Q: The target is a bacterial cupin domain-containing protein, with this sequence: MILGTPDTIPGEQDSESHGGKGEYFVRTLLDKVPGSAFKYVRDLTLYPGSSIGEHLHSGDEEIYFIISGTGVMVVDGEECVVGPGSAILTQSGSRHGLRNEGAEDLRIFVACAKIAS

The starting minibinder is: MEEEEEEEEEEEEEEEVQQALRSFAEFLARYVAEQAENGNDEGVTAAEAMLEAVLLFLQYYDEDRRRRRRFGRFGMK

This is the structural model for those sequences.
Amino acid sequence: MILGTPDTIPGEQDSESHGGKGEYFVRTLLDKVPGSAFKYVRDLTLYPGSSIGEHLHSGDEEIYFIISGTGVMVVDGEECVVGPGSAILTQSGSRHGLRNEGAEDLRIFVACAKIAS
Amino acid sequence: MEEEEEEEEEEEEEEEVQQALRSFAEFLARYVAEQAENGNDEGVTAAEAMLEAVLLFLQYYDEDRRRRRRFGRFGMK
């Protein structure tokens, strides 16, 4: 089992997640562990004005858990405001995206797992 | 004084985050037990993975908040 810590995971800054806007910072704590149900576990921060573009999940499901900040979650075209403590499950066959329309960082815990073996 | 109040507010927010994550982990643990009782092996496997992810994040979060206090945004020098 591979466990990452802040000392061992430098993180990456990137842009336009799934065709969204702006920049984000991400640390991937687990990534594609062979034989595991996990695809990845991430600590992701969307900068103000940035977004994760709407995209489809197939063969997997994904949880976003809001650590801090406020965002607009879109699931299959329906929007809702999310904030600290919100947990949003996107199941296989659904589309989702997340926008940070505020002035502060939007930090989320992301976990994605395969379904069906 | 003002700096002390800001630190207390940050600690309270971090404690709330940790408590919310622990509560989520407790929910997932109960959910795993329910799936096992119902004989849903695929549901058990997925839910166990999610629970492990939450527990991993809790350990990571504790160290991460200390680094951010020392080194600022994202814990980087």
């Amino acid at each position: 089992m591979i466990l990452g810590t802040p000392d061992t995971i430098p993180g990456e800054q990137d842009s336009e997640s799934h065709g969204g806007k702006g920049e984000y910072f991400v640390r991937t704590l687990l990534d594609k562990v062979p034989g595991s149900a996990f695809k990845y576990v991430r600590d992701l921060t969307l900068y103000p004005g940035s977004s994760i573009g709407e995209h489809l999940h197939s063969g997997d499901e994904e949880i976003y858990f809001i650590i801090s900040g406020t965002g607009v979650m879109v699931v299959d075209g329906e929007e809702c405001v999310v904030g600290p403590g919100s947990a949003i499950l996107t199941q296989s066959g659904s589309r989702h995206g997340l926008r940070n329309e505020g002035a502060e960082d939007l930090r989320i815990f992301v976990a994605c797992a395969k379904i069906a073996s | 004084m003002e700096e002390e109040e800001e630190e207390e507010e940050e600690e309270e927010e971090e404690e709330e985050v940790q408590q919310a994550l622990r509560s989520f982990a407790e929910f997932l643990a109960r959910y795993v037990a329910e799936q096992a009782e119902n004989g849903n092996d695929e549901g058990v496997t997925a839910a166990e993975a999610m629970l492990e992810a939450v527990l991993l994040f809790l350990q990571y979060y504790d160290e991460d908040r200390r680094r951010r206090r020392r080194f600022g945004r994202f814990g980087m020098k």

A: All structures and binding effects here are computed predictions, not measurements.

Q: The first trial changes the binder's phenylalanine 74 to leucine. What happens?

A: Computed binding drops sharply. Phe74, in a binder loop, lies against the target's Phe25, Thr45 and Tyr47, and its backbone hydrogen-bonds to target Arg27. The variant has no reliable placement, so perhaps leucine cannot replace a flat ring among those aromatics.

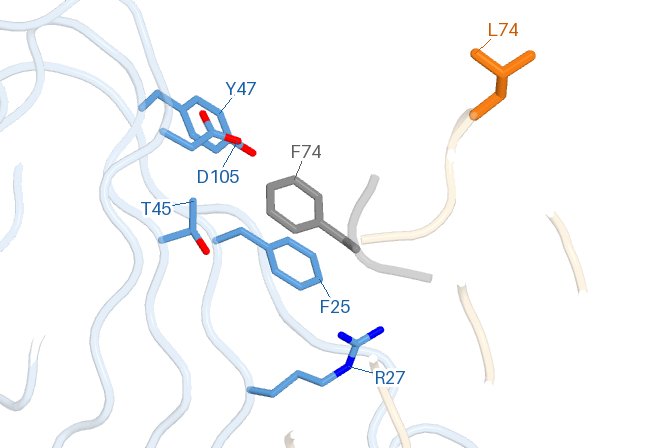
Phenylalanine 74 to leucine, overlaid on the earlier pose near target Phe25, Thr45 and Tyr47, with the old side chain gray, the new one orange and target residues blue. Each close-up shows one of several predicted models, with close polar atoms joined by dashes; a bond that most other predictions lack is treated as absent in the text.

Q: What about phenylalanine 57 to aspartate?

A: The modelled interaction gets much weaker, and its geometry becomes uncertain. From the binder's second helix, Phe57 covers the target's Leu29, Asp43, Ile67 and Phe109. Aspartate would put a charge on a mostly oily patch, beside another acid.

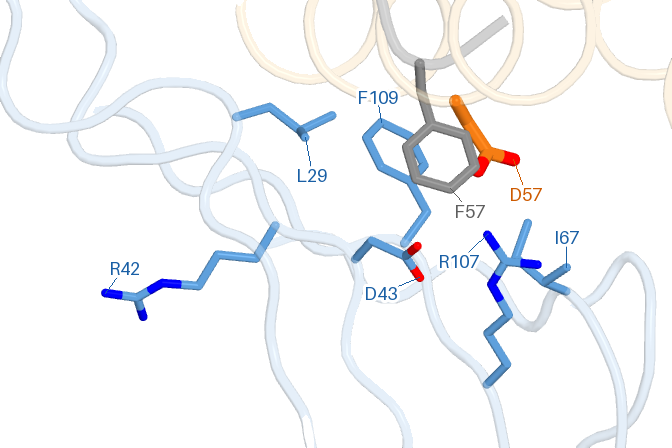
Phenylalanine 57 to aspartate, overlaid on the earlier pose near target Leu29, Asp43, Ile67 and Phe109.

Q: And tyrosine 60 to asparagine?

A: Computed binding falls steeply, with no dependable pose. Tyr60, on the same helix, touches the target's Pro6, Arg27 and Leu29 and hydrogen-bonds to its Asp43. Asparagine is probably too short to do both jobs.

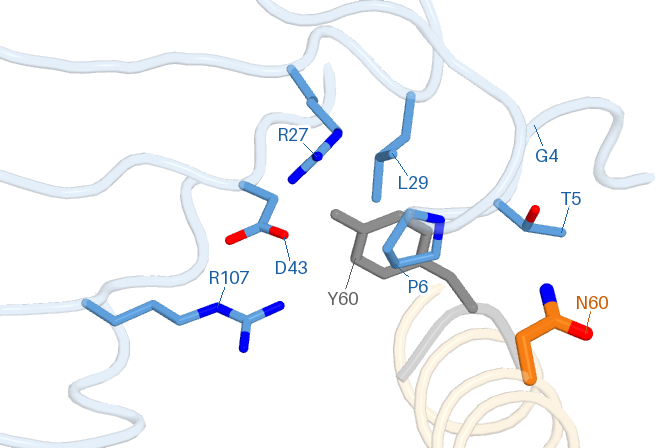
Tyrosine 60 to asparagine, with target Pro6, Arg27, Leu29 and Asp43.

Q: How does phenylalanine 57 to asparagine fare?

A: Again the modelled interaction is far weaker and the placement unclear. Asparagine is neutral, so aspartate's charge cannot be the whole explanation. Both likely miss the large hydrophobic ring against target Leu29, Ile67 and Phe109.

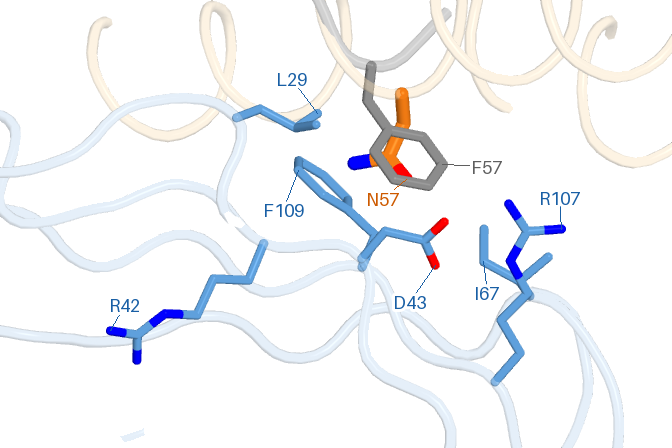
Phenylalanine 57 to asparagine, overlaid on the earlier pose near target Leu29, Ile67 and Phe109.

Q: What comes of leucine 56 to serine with aspartate 64 to lysine?

A: Computed binding goes down heavily, and no trustworthy pose emerges. In the incumbent's second helix, Leu56 meets target Leu30, while Asp64 forms a salt bridge with target Arg107, despite lying near target Asp43. Serine gives up hydrophobic bulk and lysine reverses the charge; either could be responsible.

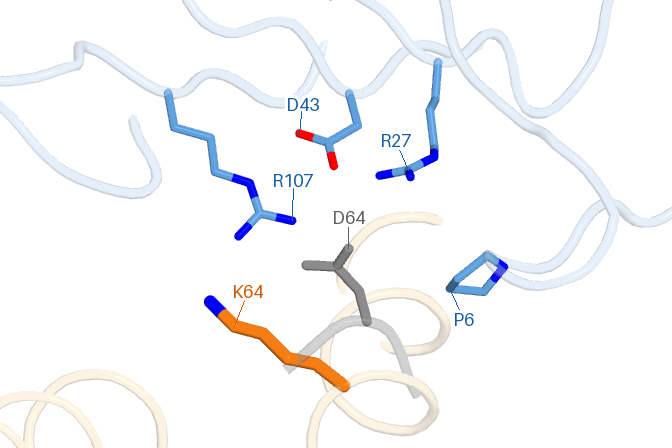
Aspartate 64 to lysine, overlaid on the earlier pose near target Arg27, Asp43 and Arg107.

Q: And alanine 49 to valine with phenylalanine 74 to tyrosine?

A: The modelled interaction weakens greatly, leaving the binder's position in doubt. Ala49, on the second helix, sits against target Phe38, where valine might crowd. Tyrosine keeps the ring at 74 but adds a hydroxyl that may not fit. The two effects cannot be separated.

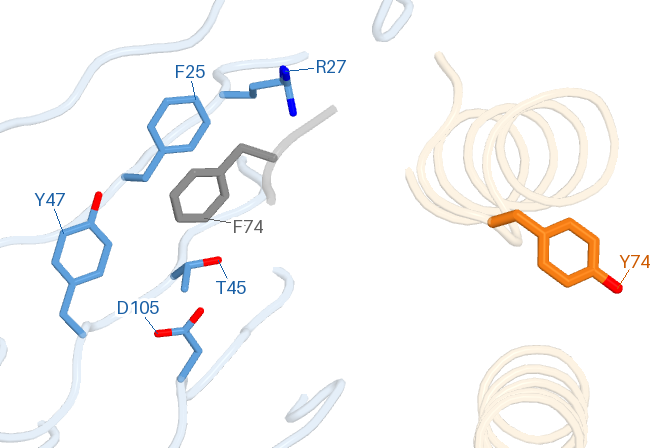
Phenylalanine 74 to tyrosine, overlaid on the earlier pose near target Phe25, Thr45 and Tyr47.

Q: What does alanine 20 to phenylalanine do?

A: Computed binding goes down. Ala20, on the first helix, only grazes target Phe65; the ring rests on it and reaches target Pro84 and Gly85. But binder Met50 loses target Ala113, and binder Ala53 loses target Val41 and Phe109, suggesting that the bulk shifts the second helix.

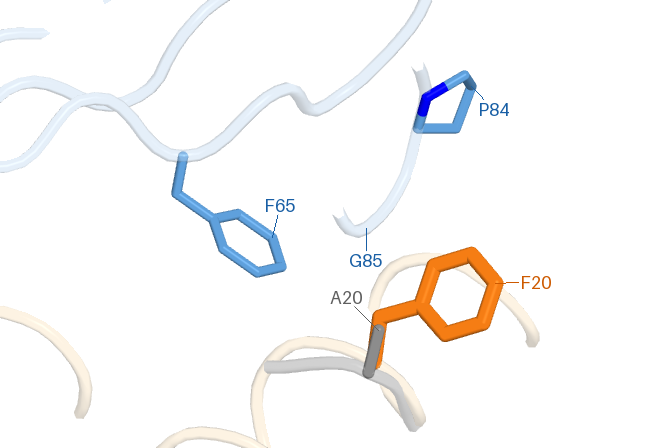
Alanine 20 to phenylalanine, with target Phe65, Pro84 and Gly85.

Q: What about arginine 73 to tryptophan with phenylalanine 74 to asparagine?

A: The modelled interaction becomes far weaker, with no settled arrangement. The incumbent's Arg73 leans on target Tyr47 and forms a salt bridge with target Asp105. The loop gives up both that charge and the ring at 74, and either loss might suffice.

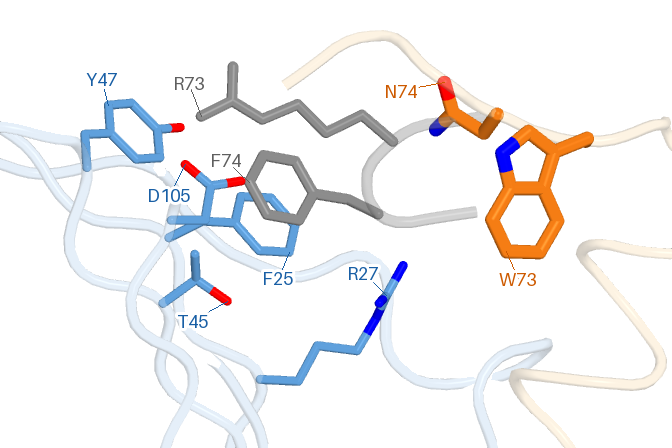
Arginine 73 to tryptophan and phenylalanine 74 to asparagine, overlaid on the earlier pose near target Phe25, Tyr47 and Asp105.

Q: And tyrosine 60 to phenylalanine?

A: Computed binding plunges, and the pose is unreliable. Only the hydroxyl is removed, which points to the hydrogen bond with target Asp43. Taken with the asparagine result, this suggests the position needs a polar tip held at a ring's length.

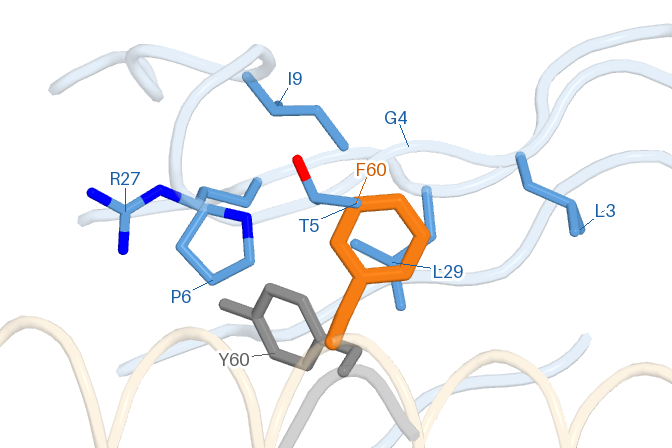
Tyrosine 60 to phenylalanine, overlaid on the earlier pose near target Pro6, Arg27 and Leu29.

Q: How does tyrosine 31 to arginine turn out?

A: Computed binding goes up, and this variant becomes the incumbent. Neither side chain at this first-helix position touches the target steadily, and binder Ala53 loses target Val41, so the contacts do not explain the gain.

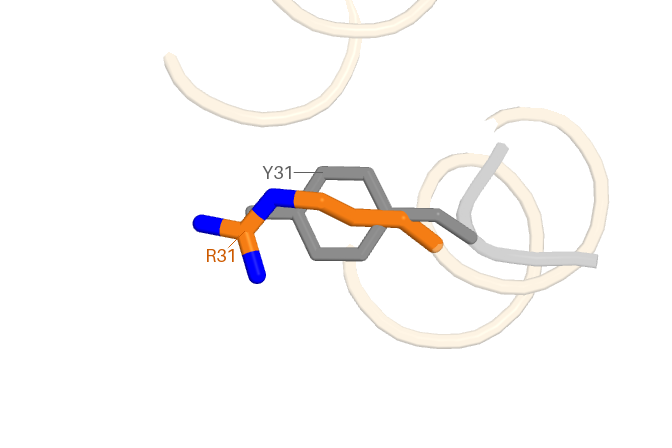
Tyrosine 31 to arginine, with no target residue near enough to draw.

Q: With Arg31 carried forward, what does arginine 67 to methionine do?

A: The modelled interaction is about unchanged, so the incumbent stays. Arg67, on the second helix, touches target Pro6 and forms a salt bridge with target Asp7. Methionine keeps only a contact with Asp7, and binder Glu42 loses target Ala116. That salt bridge seems dispensable.

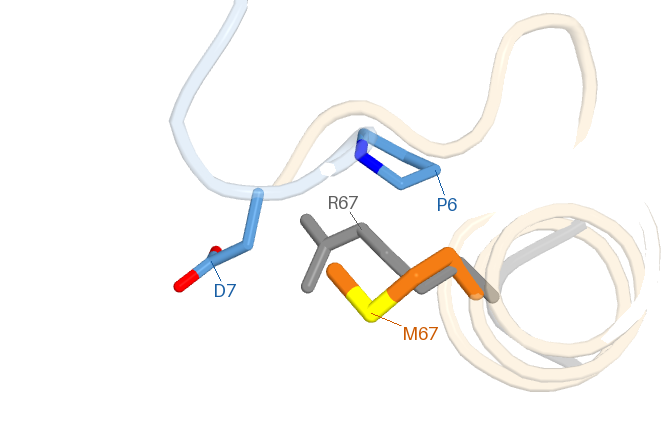
Arginine 67 to methionine, with target Pro6 and Asp7.

Q: And arginine 73 to leucine?

A: Computed binding goes down a long way. Arginine engages target Tyr47 and Asp105, whereas leucine finds no steady partner. Binder Tyr60 gains target Thr5, but binder Leu21 and Ala53 lose target Phe109, and binder Phe57 loses target Leu29. The long, positive side chain probably helps seat the whole binder.

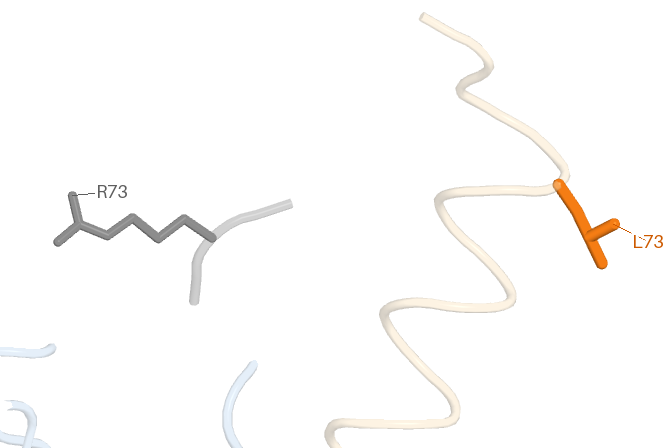
Arginine 73 to leucine, with the old binder overlaid on the new pose and no target residue near enough to draw.

Q: What follows from aspartate 64 to leucine with arginine 73 to glutamine?

A: The modelled interaction is much weaker. The incumbent's Asp64 pairs with target Arg27 and Arg107; leucine merely touches target Pro6. Gln73 makes no lasting contact, and the first helix loses packing against target Phe65, Ile67 and Phe109, though it gains Gly85. Lost charge pairing is a plausible cause, but the share of position 64 is unknown.

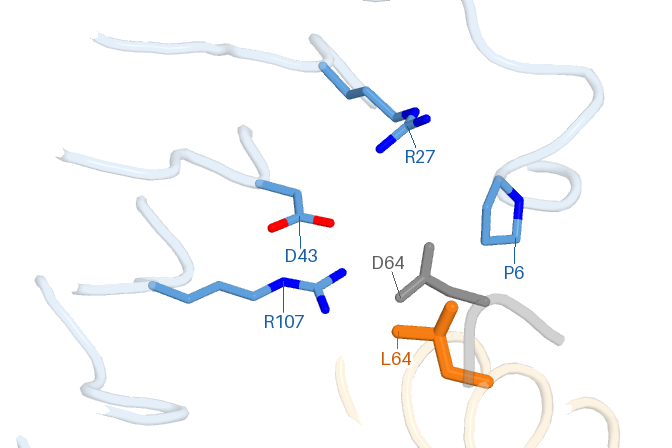
Aspartate 64 to leucine, with target Pro6, Arg27, Asp43 and Arg107.

Q: What about leucine 21 to phenylalanine with arginine 67 to histidine?

A: Computed binding falls substantially. On the first helix, Phe21 keeps leucine's contacts with target Phe65 and Phe109 and adds Ile67. His67 trades the salt bridge to target Asp7 for a hydrogen bond. Elsewhere, losses include binder Arg68's salt bridge to target Asp43. Since methionine is tolerated at 67, crowding at 21 is a reasonable suspect, though neither substitution is tested alone.

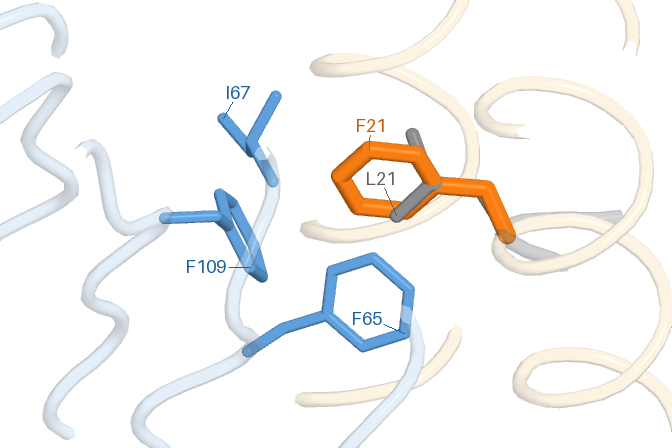
Leucine 21 to phenylalanine, with target Phe65, Ile67 and Phe109.

Q: And phenylalanine 24 to leucine with methionine 50 to leucine?

A: The modelled interaction gets stronger, and both substitutions join Arg31 in the incumbent. On the first helix, Leu24 retains the ring's contacts with target Ile63, Phe65 and Ala87. On the second, Leu50 keeps target Ile63 and Ala111 through Ala113 but no longer touches the acidic Glu61 and Glu62. Binder Ala49 gains target Ala37, while binder Ala53 loses target Phe109. Compact leucines may fit this hydrophobic surface better, though neither can be credited individually.

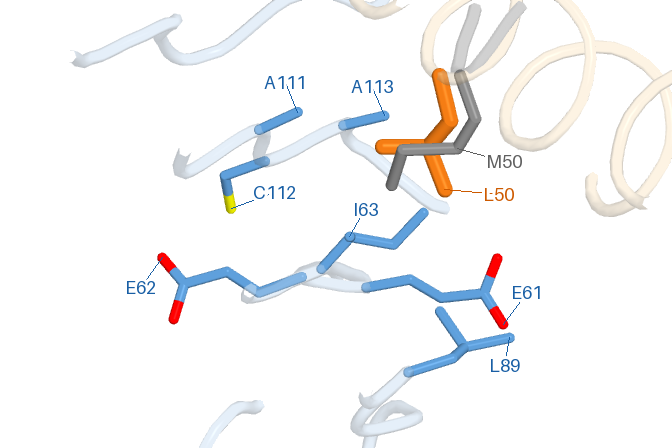
Methionine 50 to leucine, with target Glu61, Glu62, Ile63 and Ala111 through Ala113.

Q: On this incumbent, what does arginine 67 to methionine do?

A: Computed binding again holds roughly level, and the substitution is not kept. Methionine touches target Pro6 and Asp7 without arginine's salt bridge, and binder Leu56 gains target Met1. Charge at 67 still appears optional.

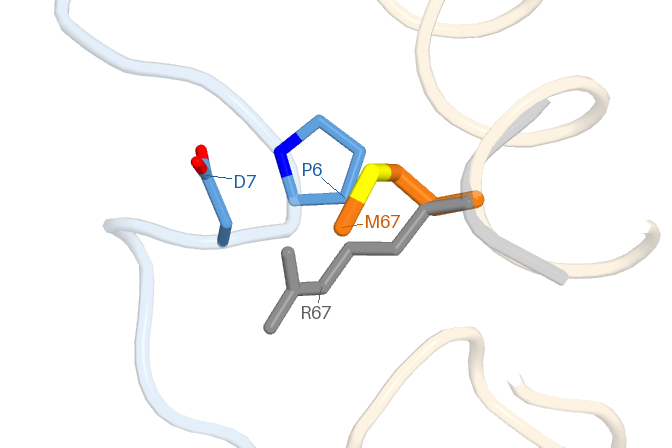
Arginine 67 to methionine, beside target Pro6 and Asp7.

Q: And alanine 20 to glutamate with threonine 45 to glutamate?

A: The modelled interaction gets weaker. Glu20 keeps alanine's contact with target Phe65 and adds Gly85, placing a charge beside a hydrophobic ring. On the second helix, binder Thr45 brushes target Ala37, and glutamate only skims Ala37 and Ala116. Binder Arg67 loses target Pro6. As with phenylalanine, position 20 may be too tight, but Glu45 could contribute.

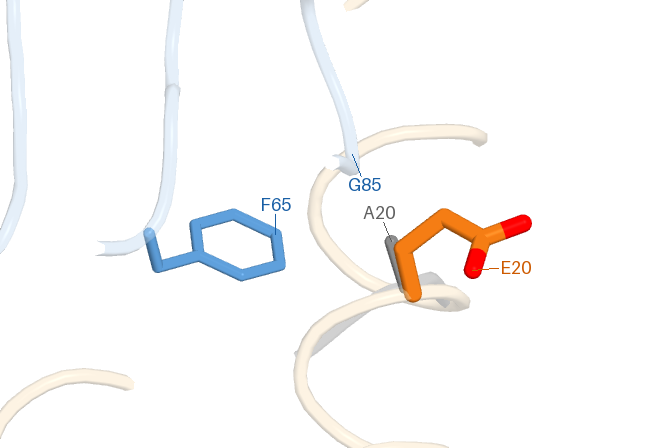
Alanine 20 to glutamate, with target Phe65 and Gly85.

Q: Which design is best overall?

A: The one carrying tyrosine 31 to arginine, phenylalanine 24 to leucine and methionine 50 to leucine. Its computed binding is far above the starting design's, with a confidently predicted interface. Here Arg31 forms a salt bridge with target Glu61, a contact not seen when it is introduced.

Its sequence is: MEEEEEEEEEEEEEEEVQQALRSLAEFLARRVAEQAENGNDEGVTAAEALLEAVLLFLQYYDEDRRRRRRFGRFGMK

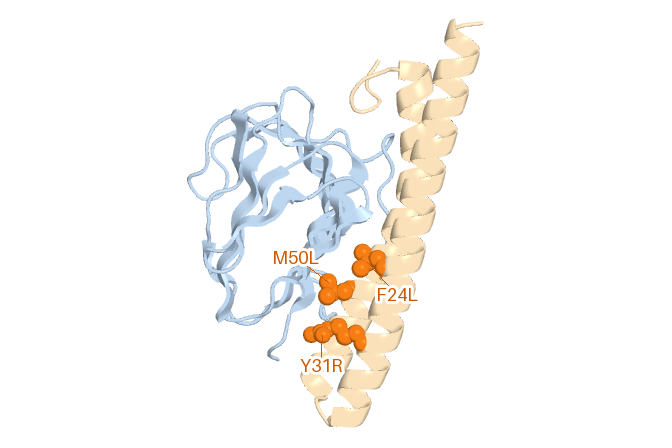
The final complex, with the target pale blue, the binder pale orange and side chains that differ from the start as orange spheres.

Q: What does this target want from a binder?

A: The predictions favor hydrophobic cover for the target's strands, with precise polar contacts alongside. Binder Phe57 supplies a large ring over target Leu29, Ile67 and Phe109, and binder Tyr60 a hydroxyl for target Asp43. In the binder's loop, Arg73 pairs with target Asp105 and Phe74 lies against target Phe25 and Tyr47. Leucines at binder positions 24 and 50, judged together, suit the patch around target Ile63, and arginine is favored over tyrosine at 31.

Binder Asp64, facing target Arg27 and Arg107, and binder Leu21 look worth keeping, though the evidence comes from paired substitutions. Position 67 accepts arginine or methionine. The predictions argue against small polar residues at 57, dropping the hydroxyl at 60, replacing Arg73 or Phe74, and adding bulk at 20, even when that bulk makes new contacts.